The target is a group 1 truncated hemoglobin from Pseudomonadota.

Its sequence is: MKTAVSTSLTRRSVVALAVAAASTTVVATNNALAQEQAKPEKSLYERLGGVFAIAAVVDHFSDAIVKNPIVGQKSKNAQLRKWHTKNLERLPGLKFMRTLWVCDVSGGPLKFVATKPGTTPLGLEEAHRDLRISPAEFDEVAAELGRTLDHFKVPKAEKTEMLEAFAAHKGEVTAGYDKQG

The minibinder we start from is: IVFDILKWLLEEARESEGEDKEDYEKYILQLIKAMLDEEPDEELIELLKEAFPDPEDLEELAEMIRSKYPDDEEARYVLEAAVEEVRERKRRR

Predicted complex (target, then binder):
């Protein structure tokens, strides 16, 4: 169990990712470690650094996925390979949808606009069914997101929350996968 | 990056009609409001000028703000200032 005296003077949400990176070097004294995972008063959106920071994460993540050897342009999954070679013109819209998703689920001001009755905002199973995403392919996408969050020095608590939110959709994303028994 | 998203949304709104156009316009407004909450006004003005060299783009965004958020003086100021500075830049050419 580690205890140390440290301070953080930064309070701005825009600086939160930079302050969060500095905070990973901050060691609290006494029983402050027991409070490390307390639910903060700020939303995850604010703790991630707001819309500018989230969009940067999504941009990096989305470009990395295109090049990822398991799920990108050289994927053994023919549908993922086809999308990442033949449909890249749709990448700007995908980056918008991913940014919107992260902002929405993290408690930010950008929300899915449910103006069409009966439309599920995420529709993740429907969107991914024909891609036949395997559990291993899903796990590689999660790993790429994790690497992206590390690249931006997102603190452990926020990284964990984001990855858990992503992982909660594994069943929906992999629903079309035939186990090939 | 955010401004690439804003540009994409503006183009999609222009190419859409009816409820789809209204949805894109709502996303545009939400994004602008989030940027105003997160950046100082003067910094956002400069970023908008860099992102939108054609004053027509900014004029369209400013009109959306006037229509939807008529009482938001900060939003109107930021967009109108960016419009005027881009117009002045264009006139010097």
């Amino acid at each position: 169990m580690k205890t140390a005296v440290s301070t953080s003077l930064t309070r701005r949400s825009v600086v939160a990712l930079a302050v969060a990176a500095a905070s990973t070097t901050v060691v609290a004294t006494n029983n402050a470690l027991a409070q490390e995972q307390a639910k903060p008063e700020k939303s995850l959106y604010e703790r991630l650094g707001g819309v500018f920071a989230i969009a940067a994460v999504v941009d990096h993540f989305s470009d990395a996925i295109v090049k990822n050897p398991i799920v990108g342009q050289k994927s053994k999954n023919a549908q993922l390979r086809k999308w990442h070679t033949k449909n890249l013109e749709r990448l700007p819209g995908l980056k918008f949808m991913r940014t919107l998703w992260v902002c929405d689920v993290s408690g930010g001001p950008l929300k899915f606009v449910a103006t069409k009755p009966g439309t599920t905002p995420l529709g993740l199973e429907e969107a991914h069914r024909d891609l036949r995403i395997s559990p291993a392919e899903f796990d590689e996408v999660a790993a790429e997101l994790g690497r992206t969050l590390d690249h931006f020095k997102v603190p452990k608590a926020e990284k964990t929350e984001m990855l858990e939110a992503f992982a909660a959709h594994k069943g929906e994303v992999t629903a079309g996968y035939d186990k090939q028994g | 990056i955010v401004f690439d998203i804003l540009k994409w949304l503006l183009e999609e709104a222009r190419e859409s009609e009816g409820e789809d156009k209204e949805d894109y316009e709502k996303y545009i407004l939400q994004l602008i409001k989030a940027m105003l909450d997160e950046e100082p006004d003067e910094e956002l003005i400069e970023l908008l000028k860099e992102a939108f060299p054609d004053p027509e783009d900014l004029e369209e965004l400013a009109e959306m703000i006037r229509s939807k958020y008529p009482d938001d003086e900060e939003a109107r100021y930021v967009l109108e200032a960016a419009v005027e500075e881009v117009r002045e830049r264009k006139r010097r050419r």

Every structure and outcome here is a computed prediction, with no laboratory measurement behind it.

We begin with M35->L, in the binder's second helix, where methionine rests against F52 of the target. This variant scores far below the starting design, which remains our reference, the best design so far. It cannot be placed reliably on the target, so we can only infer that branched leucine fits the aromatic ring less well than the longer, more flexible methionine.

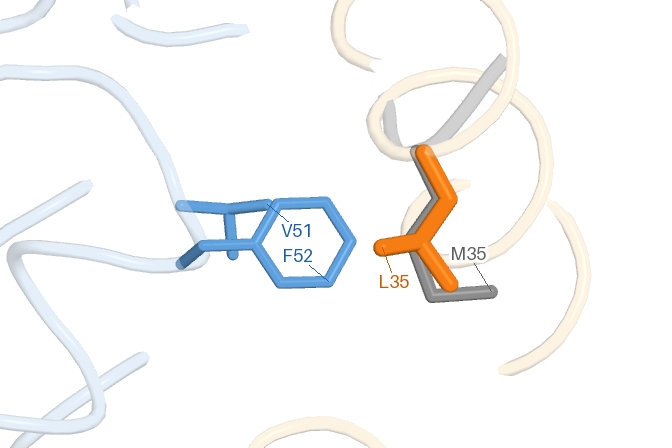
M35->L is overlaid on the reference pose near target V51 and F52, with the old side chain gray, the new one orange and target residues blue. Here and below, any dashes link polar atoms that lie close in one sampled model; the description keeps to bonds found in a majority of the models.

Now take Y27->F/M35->L. Binder M35 touches target F52, while binder Y27 lies among target F96, L100, F112 and V113 and hydrogen bonds to the V113 backbone. The pair is predicted to impair binding severely, and no dependable pose emerges. Phenylalanine lacks the hydroxyl for that bond, but M35->L is already damaging alone, so we learn little about position 27.

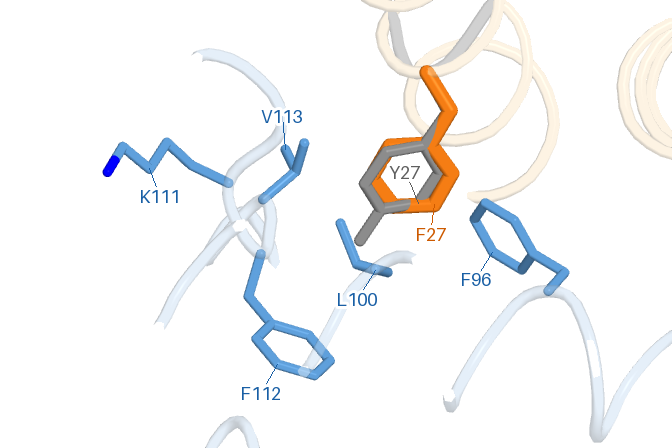
Y27->F is overlaid on the reference pose among target F96, L100, K111, F112 and V113.

V2->A/L31->I shortens a first-helix valine that touches target F52 and reshapes a second-helix leucine that only grazes target V51 and L110. Together they are expected to hurt badly. The binder's placement becomes uncertain. Less cover for F52 or a branch close to the helix backbone could each be responsible.

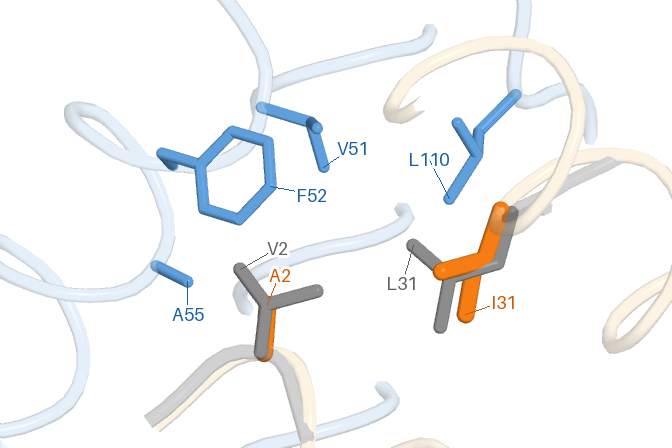
V2->A/L31->I is overlaid on the reference pose beside target V51, F52, A55 and L110.

In I5->D/E39->A, the binder gains one acid and loses another. The isoleucine, in the first helix, contacts target F96 and T99, and the glutamate, in a loop, contacts target F52. This variant scores far above the reference and replaces it, so both substitutions carry forward.

The pose shifts: binder D5 keeps only F96, A39 stays on F52, I1 gains target A56, and E38 stops packing against target V51. Alanine may be a better neighbor for an aromatic ring than a carboxylate, which prefers water, but we cannot credit either substitution alone.

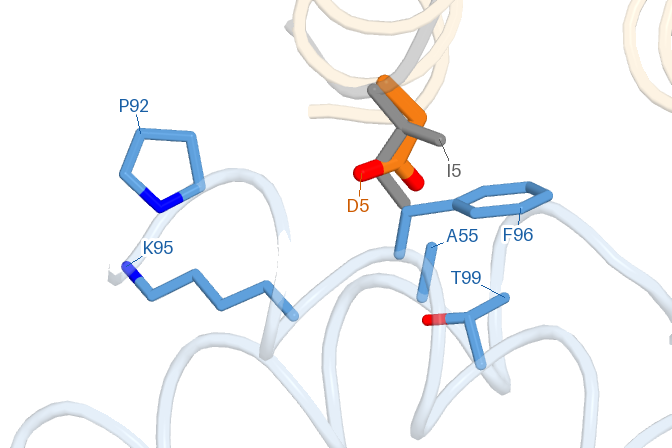
I5->D appears near target A55, P92, K95, F96 and T99, with the old binder overlaid on the new pose.

D5->E/Y27->F lengthens the new aspartate beside target F96 and removes the tyrosine hydroxyl that bonds to target V113. The combination is predicted to impair binding. Binder E5 gains a hydrogen bond to target T99, but binder F27 holds only target F96 and L100, losing F112 and V113. Binder E38 also loses its bond to the target V51 backbone. Those losses plausibly outweigh the gain.

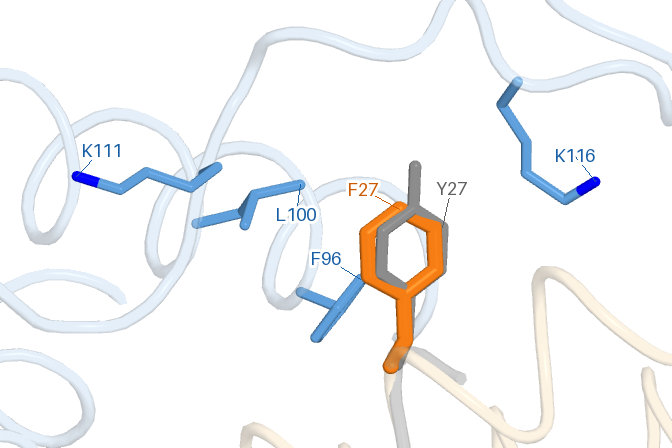
Y27->F appears near target F96, L100, K111 and K116, with the old binder overlaid on the new pose.

E19->K/Y27->H reverses a second-helix charge at the fringe of target T115 and K116, and puts histidine where tyrosine spans target F96 to V113. The variant scores below the reference. The binder shifts, its K19 finds no lasting partner, and its H27 touches only F96 and L100. Histidine can hydrogen bond but is probably too short to reach V113, though the charge reversal may also contribute.

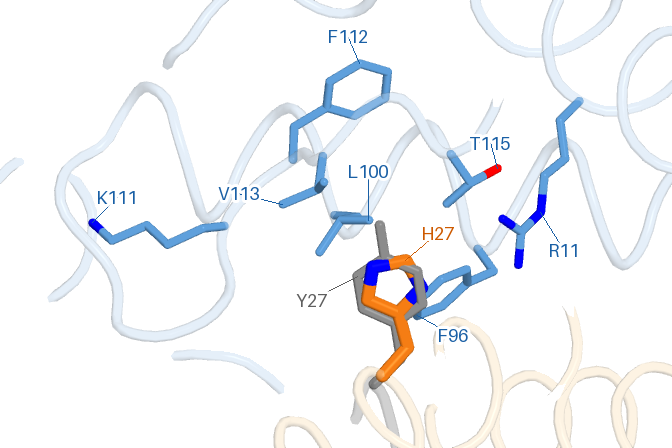
Y27->H is shown with target R11, F96, L100, K111, F112, V113 and T115.

Y27->S changes that tyrosine alone, replacing the ring that meets target F96, L100, F112 and V113 with a small polar group. It is expected to hurt. Serine retains only the F96 contact. A hydroxyl by itself is apparently not enough: the ring seems needed both to fill the space and to carry the hydroxyl to the target backbone.

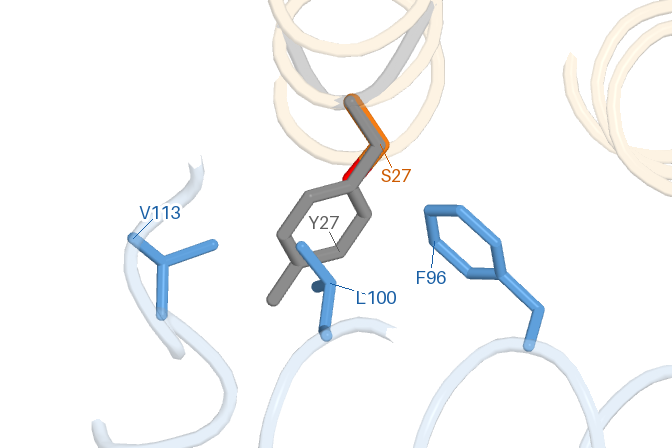
Y27->S appears near target F96, L100 and V113, with the old binder overlaid on the new pose.

With Y27->M/A34->W, the same tyrosine becomes a flexible nonpolar chain, and a second-helix alanine against target V51 becomes tryptophan. This scores far below the reference and yields no trustworthy pose. Methionine cannot supply the hydroxyl, and tryptophan may be too large for the space at V51, although the two effects are not separated.

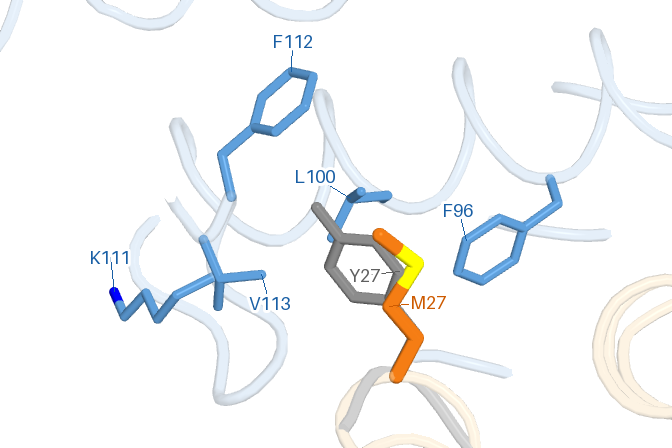
Y27->M is overlaid on the reference pose among target F96, L100, K111, F112 and V113.

Consider D23->V, one helical turn from binder Y27. The aspartate touches target V113 and hydrogen bonds to target T115. Predicted binding is essentially unchanged, and the reference stays. Valine gives up the bond but lies against target V113, T115 and P121, so added nonpolar contact may make up the difference.

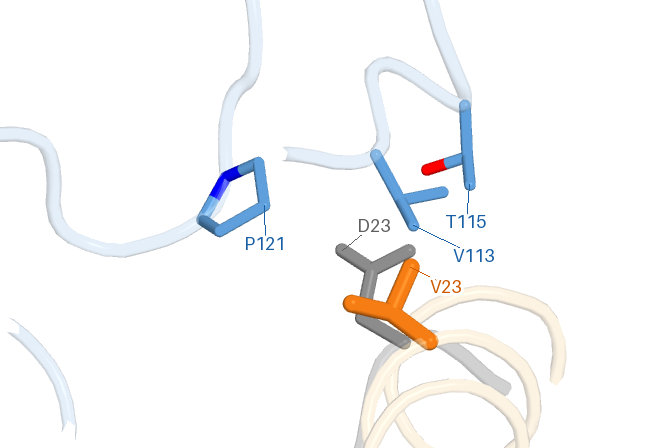
D23->V is shown with target V113, T115 and P121.

D23->E keeps the charge beside target V113 and T115 and extends it by one carbon. It scores about level with the reference and is not kept. The pose moves, and glutamate merely brushes target V113 and A114. Since both replacements lose the T115 hydrogen bond without evident cost, that bond probably contributes little.

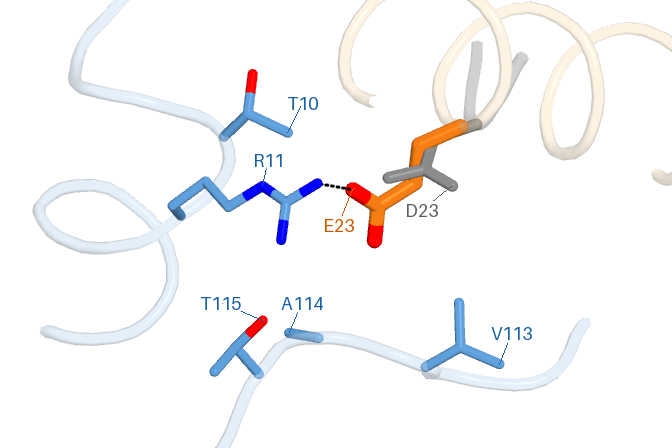
D23->E is shown with target T10, R11, V113, A114 and T115.

P55->S takes us to the binder's fourth helix, where proline has no persistent contact with the target. The substitution is predicted to improve binding, and this variant becomes the reference. Serine makes no lasting contact either. Elsewhere, binder F3 meets target F52, while binder I1 draws back from target A55, A56 and D59. Local contacts do not explain the gain; relieving proline's constraint on the helix backbone is one possibility.

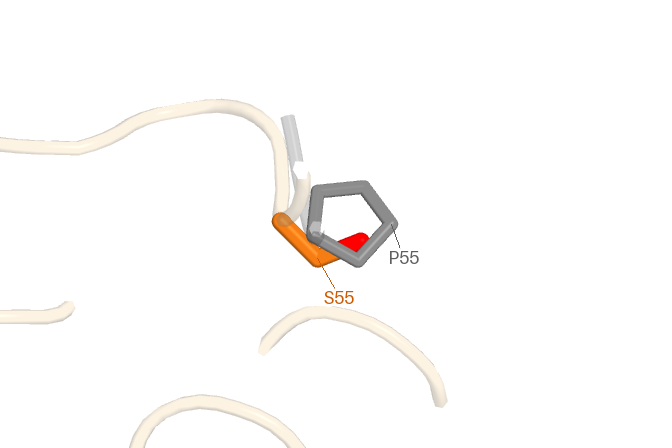
P55->S is shown with no target residue close enough to draw.

I1->E puts an acid at the binder's N terminus, where isoleucine now only skims target A55 and D59. It is expected to make little difference, so isoleucine stays. The new residue hydrogen bonds to D59 through its own backbone, which suggests that the side chain matters little here.

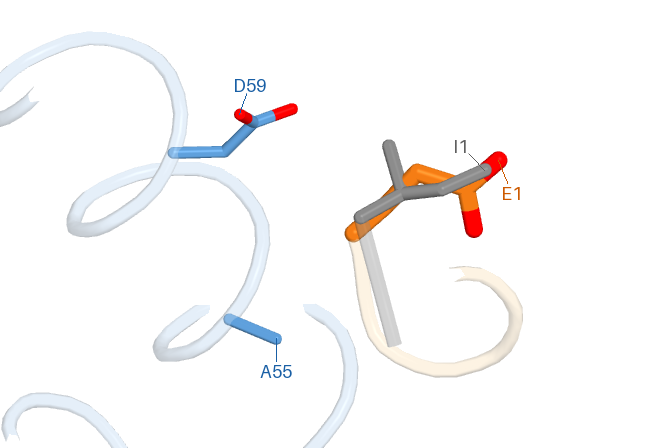
I1->E is shown with target A55 and D59.

E12->L replaces a first-helix glutamate that has no regular partner on the target. The variant scores far below the reference. Leucine finds no partner either, yet binder Y27 loses target F112, binder E38 loses its hydrogen bond to target Y45, and binder A39 leaves target F52. Binder I1 regains its earlier contacts. The damage looks indirect, and its cause is unclear.

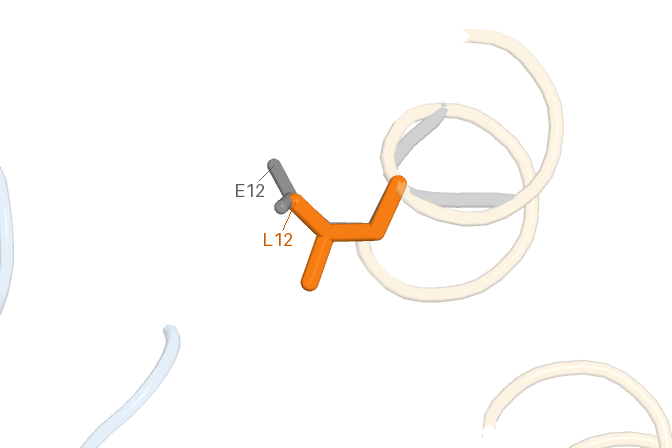
E12->L appears with the old binder overlaid on the new pose and no target residue within drawing range.

L9->F enlarges a first-helix leucine that sits against target F96. It is predicted to impair binding greatly, and the binder has no convincing placement. Two aromatic rings can pack well when there is room, but binder D5, W8 and Y27 also surround F96, so crowding is a likely explanation.

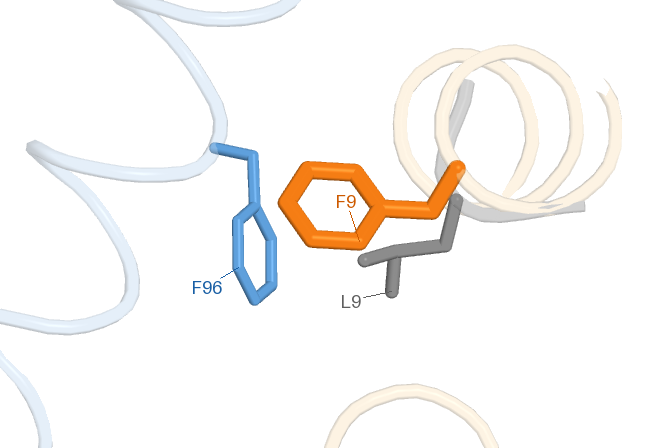
L9->F is overlaid on the reference pose beside target F96.

D5->Y/S55->A puts a large ring in place of the aspartate touching target F96, and removes the hydroxyl from a serine outside the interface. The pair is expected to hurt severely. Tyrosine reaches target K95, F96 and T99 and hydrogen bonds to T99, but binder F3, W8 and E19 lose target F52, P92 and K116, respectively. The ring may win its contacts by displacing others, though the alanine could share the blame.

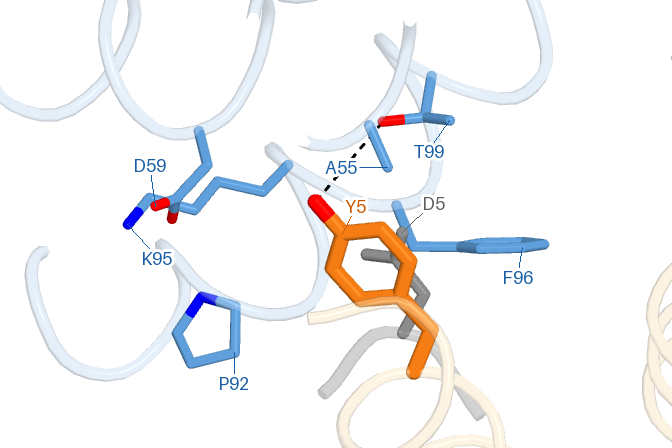
D5->Y is shown with target A55, D59, P92, K95, F96 and T99.

E12->V returns to the binder glutamate with no stable target contact. This variant scores about the same as the reference, which stays. Valine also sits clear of the target, while the pose shifts and binder E19 loses target K116. Losing the charge is therefore unlikely to explain the leucine result by itself, and the contacts do not tell us why valine is tolerated.

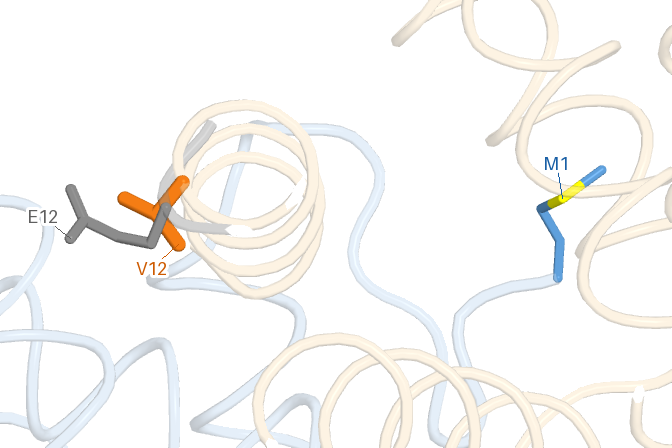
E12->V is shown with target M1.

V2->A/D5->S trims two first-helix residues, which touch target F52 and F96, respectively. It is predicted to impair binding. Both smaller residues keep their partners, and binder D23 gains a salt bridge to target R12. However, binder E38 loses its bond to target Y45, and binder A39 and E19 leave target F52 and K116. The smaller side chains may seat the binder less well, but neither is tested alone.

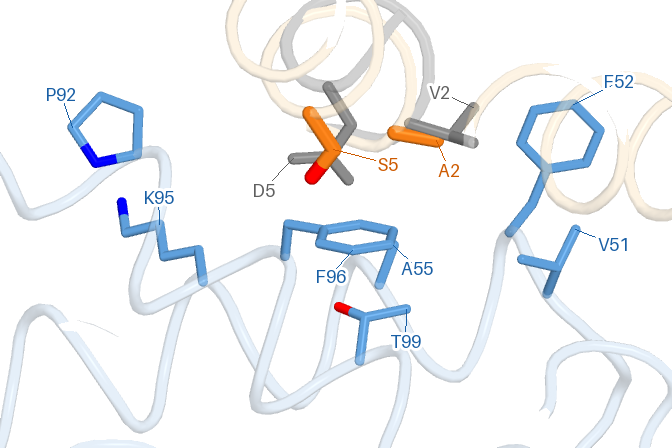
V2->A/D5->S is shown with target V51, F52, A55, P92, K95, F96 and T99.

E38->D/L47->N shortens the second-helix glutamate that bonds to target Y45 and touches target F52, and makes a third-helix leucine on F52 polar. The variant scores below the reference. Aspartate keeps both partners and adds a hydrogen bond to the target V51 backbone, whereas asparagine lets go of F52, and binder Y27 loses target F112. Lost nonpolar packing is a reasonable suspect, although the shorter acid may also matter.

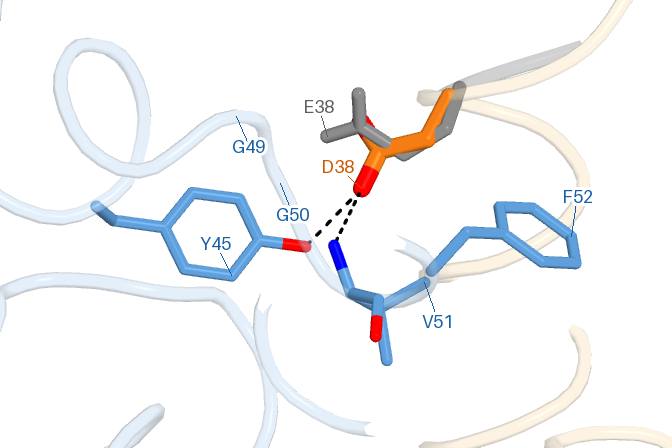
E38->D is shown with target Y45, G49, G50, V51 and F52.

The best design overall carries I5->D/E39->A/P55->S and scores far above the start, with a confidently predicted interface.

Its sequence is: IVFDDLKWLLEEARESEGEDKEDYEKYILQLIKAMLDEAPDEELIELLKEAFPDSEDLEELAEMIRSKYPDDEEARYVLEAAVEEVRERKRRR

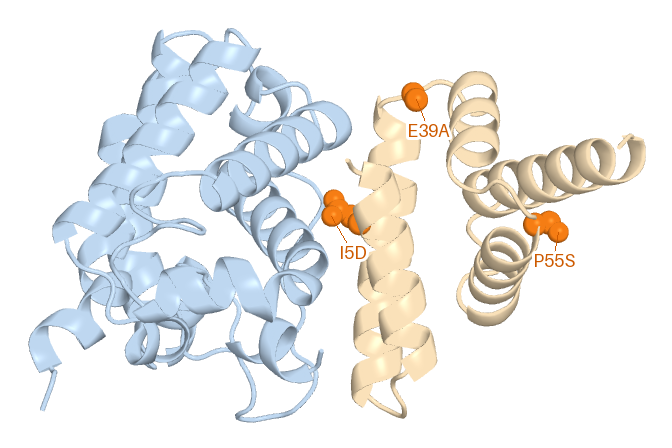
The final complex shows the target in pale blue and the binder in pale orange, with the side chains from I5->D/E39->A/P55->S as orange spheres.

So what does this target want? The predictions favor well-fitted, largely nonpolar cover for two of its phenylalanines. Target F52 is surrounded by binder V2, F3, M35, A39 and L47, with binder E38 alongside, bonding to target Y45. Target F96 is met by binder D5, W8, L9 and Y27. Single substitutions most directly support flexible methionine at 35, leucine at 9, and tyrosine at 27, whose ring packs while its hydroxyl reaches the target V113 backbone. Binder Q30 bonds to the nearby backbone of target K111, though it is never varied.

The predictions also favor aspartate at binder position 5 together with alanine at 39, and serine over proline at 55. Paired substitutions suggest, less firmly, keeping 34 small and 47 nonpolar, while positions 1 and 23 tolerate the changes tried. What they disfavor is leucine at 35 or 12, loss of the tyrosine at 27, and aromatic bulk at 9 and probably at 5 and 34. Extra contacts at one residue are no guarantee of better predicted binding when the rest of the interface loosens.